# Changing a minibinder against a TnsA domain protein

The target was the Tn7 transposase TnsA N-terminal domain-containing protein from Pseudoalteromonas.

Target sequence: MNQIVKWLTHICKIKHARIKTLINLFETSLEFDACFHFEFSPSIAAFEAQPLGYEYEFDNRTCGYTPDFLLTHTDGTQKFIEVKPQSKIADEDFRARFIEKQAIAKQDGRDLILITDLAL

Starting binder sequence: QNMADYRYARKVMKKMAREFVKTGKDLEELAEKYLNEEKSSKNFPLIKRMLRMLIRVIKQILGLQ

Structure prediction before any mutation:
Amino acid sequence: MNQIVKWLTHICKIKHARIKTLINLFETSLEFDACFHFEFSPSIAAFEAQPLGYEYEFDNRTCGYTPDFLLTHTDGTQKFIEVKPQSKIADEDFRARFIEKQAIAKQDGRDLILITDLAL
Amino acid sequence: QNMADYRYARKVMKKMAREFVKTGKDLEELAEKYLNEEKSSKNFPLIKRMLRMLIRVIKQILGLQ
């Protein structure tokens, strides 16, 4: 059995969304650039990819959301991070949902921060 | 730190990540392979740090411990 078949068997046990996130990491450089930034920022003590998500309400529906990263700063404060290309942040549905996602994070004492390719 | 040095380390990281996705080889074995190839590089400490960070991130995304 070759290594590709063994790898596909292992990946099939992982949720499809996690596989897609991993592929996106390698196909775009934005998440890589964010990881570089976090790793070498003195004010950031730790970061976690694919942290535990939360639910928010939108259009009378309960929706799930997993931020791209959770940062822990050296002063102990924590922030959720969404990484998105600048070209995609003008979408009205995205912005409306992001406001609700920020409101829920704030209830737990965390800011949800949007990082784009202009900030990196 | 030199922007060219960061770009070089980033290329090594992407090369290892692509090989991992294509082959499913053990991440620690892949890291050893790429570190051996870079052991004489002036950028070895930077590359080592970045490959270890990459392994941590991949495991987090895949839900591995």

Every structure and binding effect described here was computed rather than measured.

## Candidate 1: Y6D, K14R and L62K

In the starting binder, the first reference, Y6 grazed target F36 and F40, K14 lay against target F32, and L62 met target I14 and L22. The predicted effect of the changes was weaker binding. No reliable pose emerged; placing charges beside hydrophobic residues may have contributed.

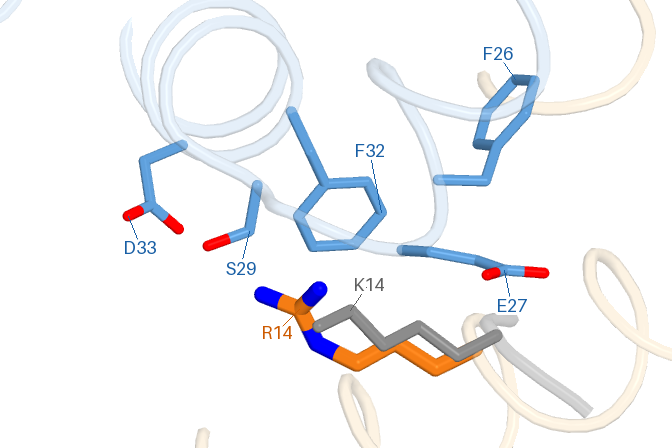
Binder change K14R, with the old side chain gray, the new one orange, and target residues including F26, F32 and D33 blue. Only one of the repeated predictions is pictured each time, with dashes for its possible hydrogen bonds; the text counts only contacts that most of the models share.

## Candidate 2: K22F and M53L

Binder K22, in helix 1, brushed target I4, while M53, in helix 3, rested on target C35, E39 and F47. Relative to the reference, the pair was predicted to be highly detrimental to binding. The binder's placement became uncertain, leaving the cause unresolved.

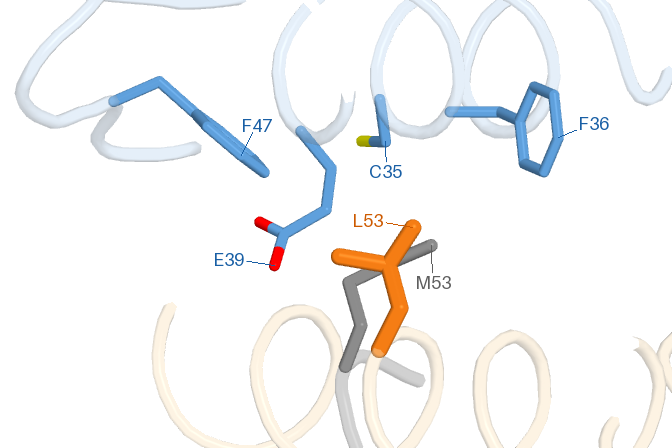
Binder change M53L beside target C35, F36, E39 and F47.

## Candidate 3: L46Q and R49F

Both helix 3 residues touched target F40, and binder R49 also held target E39 through a salt bridge and a hydrogen bond to its backbone. This variant was dropped, with far weaker predicted binding and no dependable pose. Phenylalanine could supply neither polar bond, and glutamine perhaps suited the aromatic surface poorly.

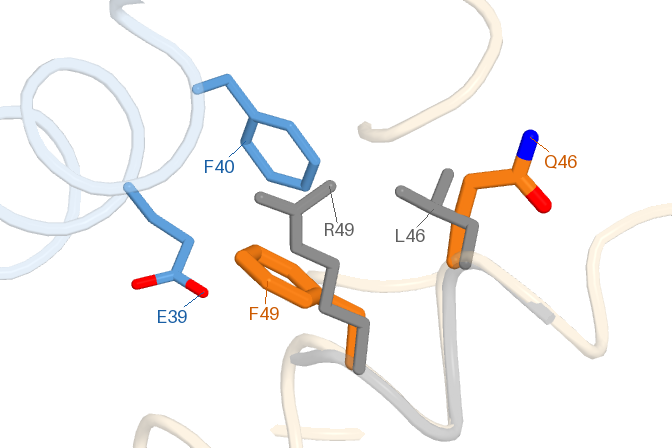
Binder changes R49F and L46Q, overlaid on the reference pose, near target E39 and F40.

## Candidate 4: R10V and A17M

In helix 1, binder R10 paired with target D33 and leaned on target F36, while binder A17 touched target F26. The result was predicted to be a much worse binder. It could not be placed reliably, and losing the salt bridge was one possible cause.

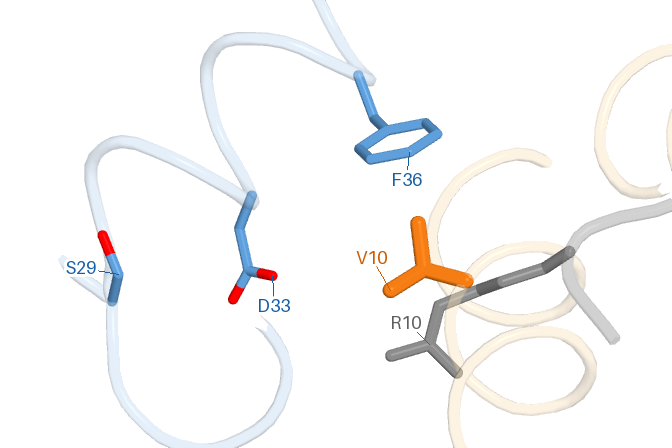
Binder change R10V near target S29, D33 and F36.

## Candidate 5: R49M

This change replaced only the arginine that engaged target E39 and F40. In the model, it appeared to leave the binder worse at binding, without a settled pose. Methionine was long but uncharged, suggesting that arginine's polar bonds mattered.

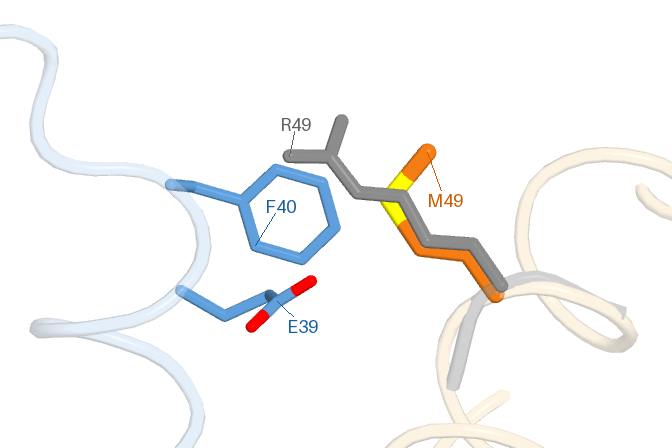
Binder change R49M, overlaid on the reference pose, near target E39 and F40.

## Candidate 6: L54K

Binder L54, in helix 3, only skimmed target F32. The predicted effect of lysine was much weaker binding, and no trustworthy pose remained. So light a contact hardly explained the loss; the charge may have disturbed the binder's own hydrophobic packing.

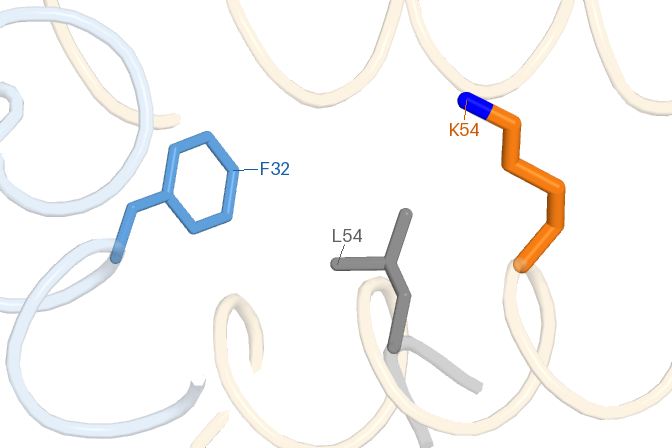
Binder change L54K, overlaid on the reference pose, near target F32.

## Candidate 7: L46R, L54T and L64F

Binder L46 rested on target F40 and binder L54 skimmed target F32, while the loop residue L64 had no steady partner. The changes were expected to harm binding severely relative to the reference. Placement was uncertain, possibly because two helical leucines had become polar.

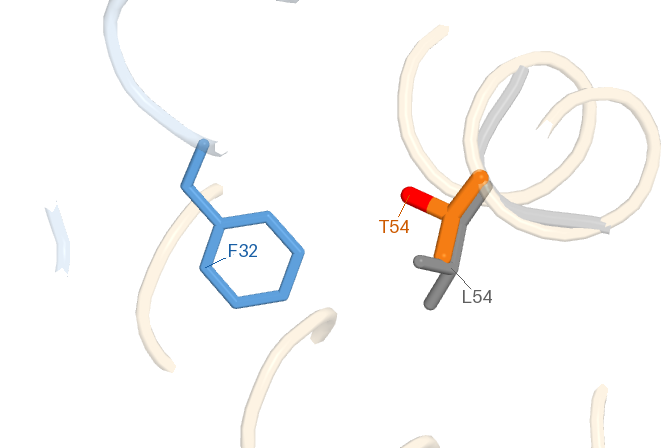
Binder change L54T, overlaid on the reference pose, near target F32.

## Candidate 8: K22E

This change reversed the charge of a helix 1 residue that brushed target I4. The variant was predicted to bind better and was kept as the reference. Glutamate made the same faint contact, so the contacts did not explain the gain; longer-range electrostatics might have helped.

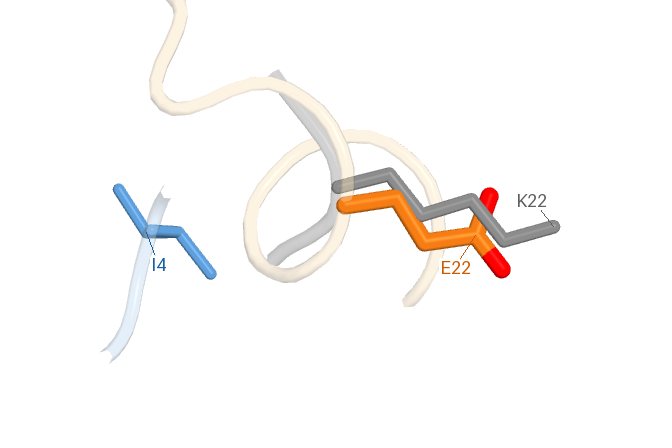
Binder change K22E near target I4.

## Candidate 9: R10H and I61R

Binder R10 now touched target F32 and paired with D33. In helix 3, binder I61 nestled among target T21, L22 and Q50, with a backbone hydrogen bond to target R18. The candidate was expected to be a far worse binder. It lacked a credible pose, perhaps through a weakened salt bridge or a charge crowded against target L22.

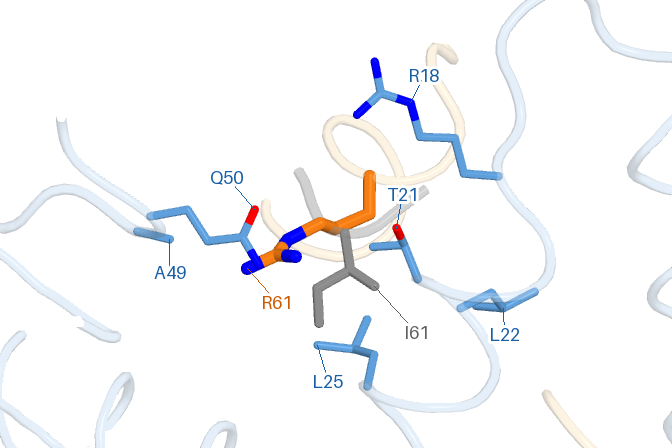
Binder change I61R among target R18, T21, L22 and Q50.

## Candidate 10: R10K and M13A

Both helix 1 residues lay against target F32, and binder R10 formed a salt bridge with target D33. In the model, the pair left the binder much better at binding, and it became the reference.

Binder K10 preserved the bridge, and both new residues touched target F36. Binder K14 also bridged to target D33 and binder M53 reached target F36, although binder Q60 lost a backbone hydrogen bond to target R18. Smaller side chains may have let the helix settle better, but neither change was tested alone.

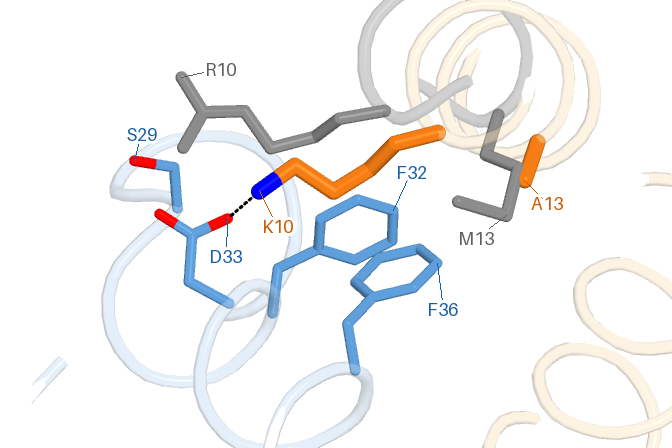
Binder changes R10K and M13A near target F32, D33 and F36.

## Candidate 11: A9G, A17L and R18K

Along binder helix 1, A9 had no steady partner, A17 touched target F26, and R18 only grazed that ring. The predicted effect was stronger binding, and all three changes entered the reference.

Binder L17 spanned target L25, F26 and F32, binder K18 settled against target F26, and binder G9 remained unengaged. Binder K14 traded its bridge to target D33 for packing and a hydrogen bond to the backbone at target F26. Binder I58 left that ring, while Q60 regained its bond to target R18. Leucine's broader hydrophobic reach was a plausible, though unisolated, reason for the gain.

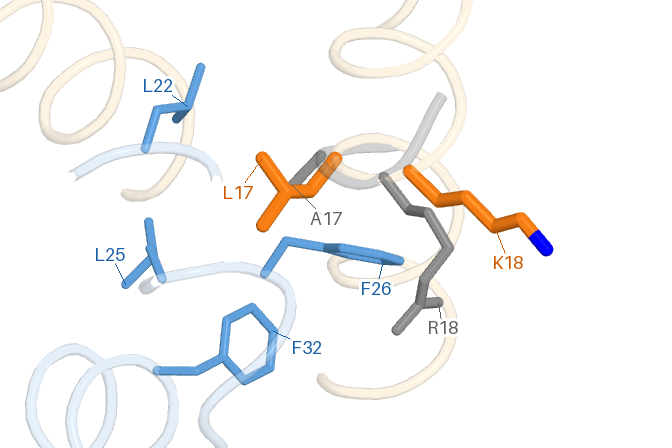
Binder changes A17L and R18K near target L22, L25, F26 and F32.

## Candidate 12: K10Y, V21Y and L62E

Binder K10 engaged target D33 and F36, V21 met target M1, I4 and L22, and L62 covered target I14 and L22. Against the reference, the changes were predicted to be very damaging to binding. No reliable pose emerged; a lost salt bridge, crowding or a misplaced charge could each have contributed.

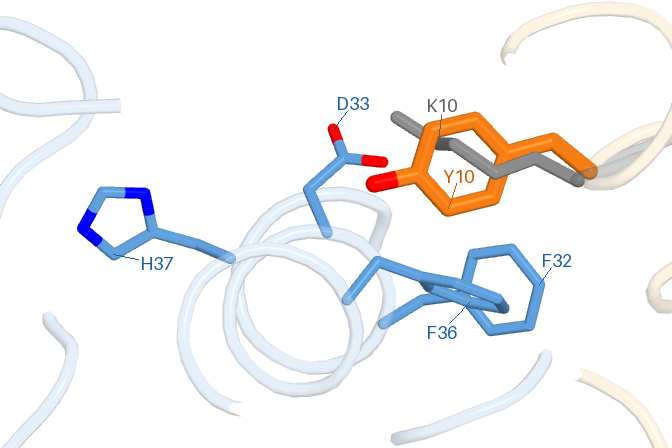
Binder change K10Y, overlaid on the reference pose, near target F32, D33 and F36.

## Candidate 13: Y6Q

Binder Y6, early in helix 1, rested on target F40. The variant brought no clear gain or loss in predicted binding, so the reference stayed. Glutamine only brushed that ring, suggesting that the aromatic contact was dispensable.

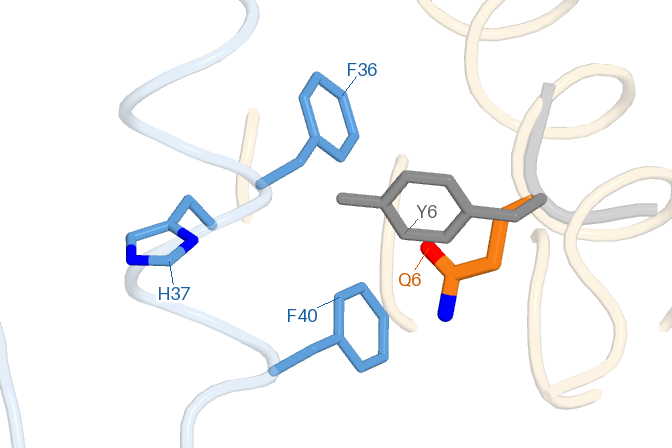
Binder change Y6Q near target F36, H37 and F40.

## Candidate 14: E22W and L62K

Binder E22 grazed target I4, while L62, late in helix 3, covered target I14 and L22. The prediction was a much worse binder.

The pose shifted: binder W22 had no steady partner, and K62 made only a backbone hydrogen bond to target Q50. Binder L17 lost target L25, binder K18 lost target F26, and binder L54 moved from target F32 to F26. Removing the leucine may have released a hydrophobic anchor, though tryptophan could have shared the blame.

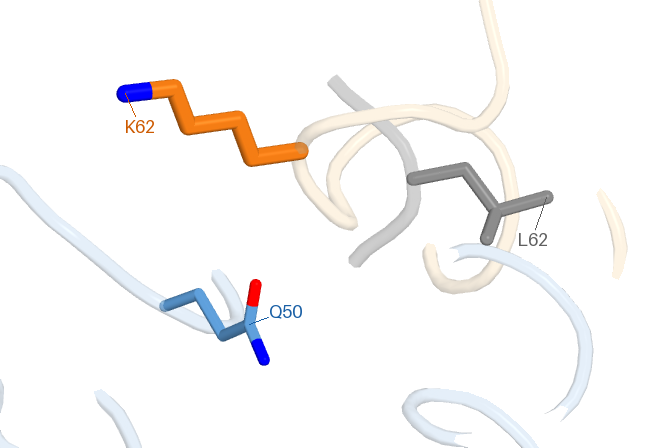
Binder change L62K near target Q50, with the old binder overlaid on the new pose.

## Candidate 15: V21I and R56E

Binder V21 sat against target M1, I4 and L22, and binder R56, in helix 3, paired with target E39. In the model, the changes left binding far weaker and the pose unresolved. Repulsion between the glutamates seemed a reasonable explanation, although isoleucine's extra bulk was not excluded.

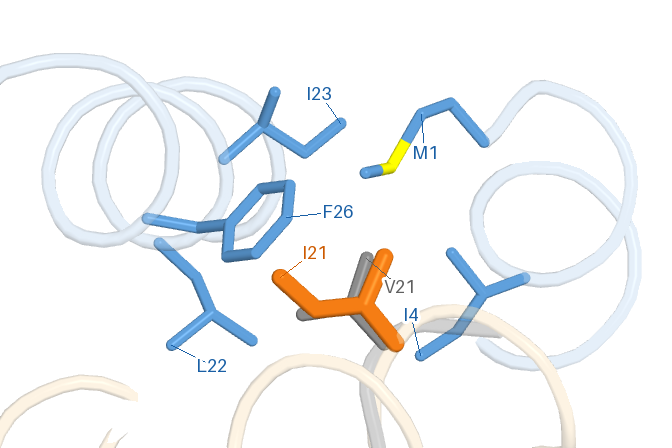
Binder change V21I, overlaid on the reference pose, near target M1, I4 and L22.

## Candidate 16: E22I and M53Q

Binder E22 brushed target I4, and binder M53 lay across target C35, F36, E39 and F47. The expected effect was much weaker binding. No convincing pose was found; a polar amide may have fitted this largely hydrophobic patch poorly, or the lost negative charge may have mattered.

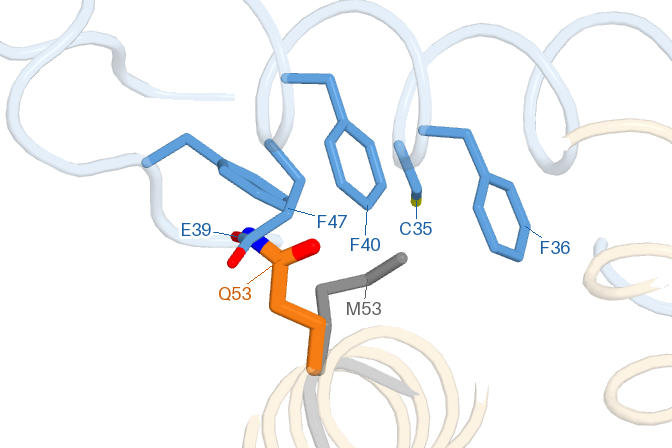
Binder change M53Q, overlaid on the reference pose, near target C35, F36, E39 and F47.

## Candidate 17: E22L, R49H and R56Q

Binder E22 skimmed target I4, both arginines bridged to target E39, and R49 also touched target F40. Relative to the reference, the changes were predicted to be strongly detrimental. The binder had no dependable placement, plausibly because target E39 lost both charged partners.

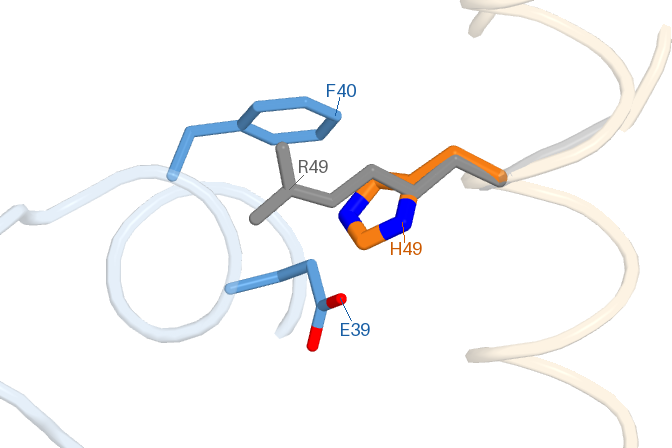
Binder change R49H, overlaid on the reference pose, near target E39 and F40.

## Candidate 18: M53V

This change shortened the binder side chain lying on target C35, F36, E39 and F47. The variant was predicted to bind about equally well and was not kept.

Valine retained only target F36 and E39. Binder Y6 gained target F36, binder K10 gained target F32, and binder A13 switched from target F36 to F32. These adjustments may have offset the lost packing.

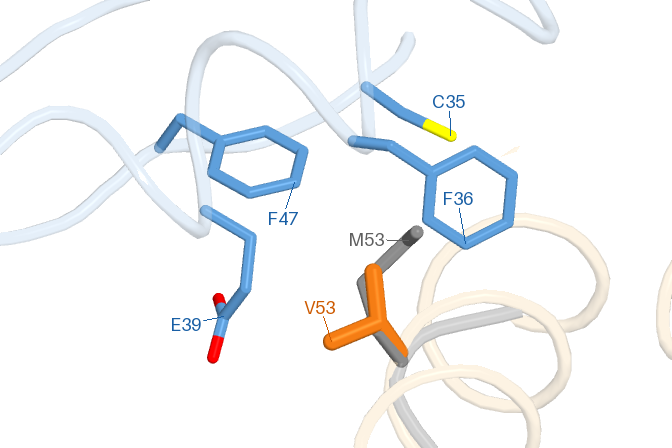
Binder change M53V beside target C35, F36, E39 and F47.

## The best design

Candidate 11 was the best overall, with far better predicted binding than the start. It carried A9G, R10K, M13A, A17L, R18K and K22E.

Final binder sequence: QNMADYRYGKKVAKKMLKEFVETGKDLEELAEKYLNEEKSSKNFPLIKRMLRMLIRVIKQILGLQ

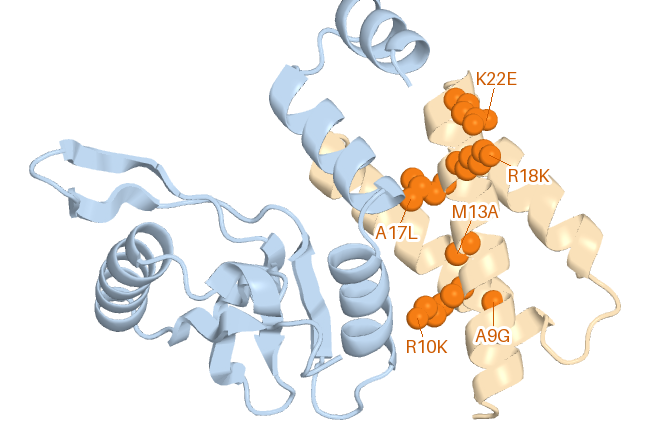
The final complex, with the target pale blue, the binder pale orange, and side chains that differ from the start as orange spheres.

## What this target wanted from a binder

The predictions favored a hydrophobic face on binder helices 1 and 3. Binder L17 covered target L25, F26 and F32, while binder F20, V21, I58, I61 and L62 surrounded target L22. Binder L46, M50, M53 and V57 covered the patch formed by target C35, F36, F40 and F47. Binder position 53 tolerated valine, and position 6 tolerated glutamine.

They also favored positive partners for the target's acids: lysine at binder position 10 for target D33, alongside a small alanine at binder position 13, and arginines at binder positions 49 and 56 for target E39. Glutamate was preferred at binder position 22, despite little contact.

The clearest things to avoid, from single changes, were lysine at binder position 54 and uncharged methionine at 49. Less certainly, because other changes came with them, the predictions disfavored polar or charged residues at binder positions 46, 61 and 62, hydrophobic residues at 22, and loss of positive charge at 10 or 56.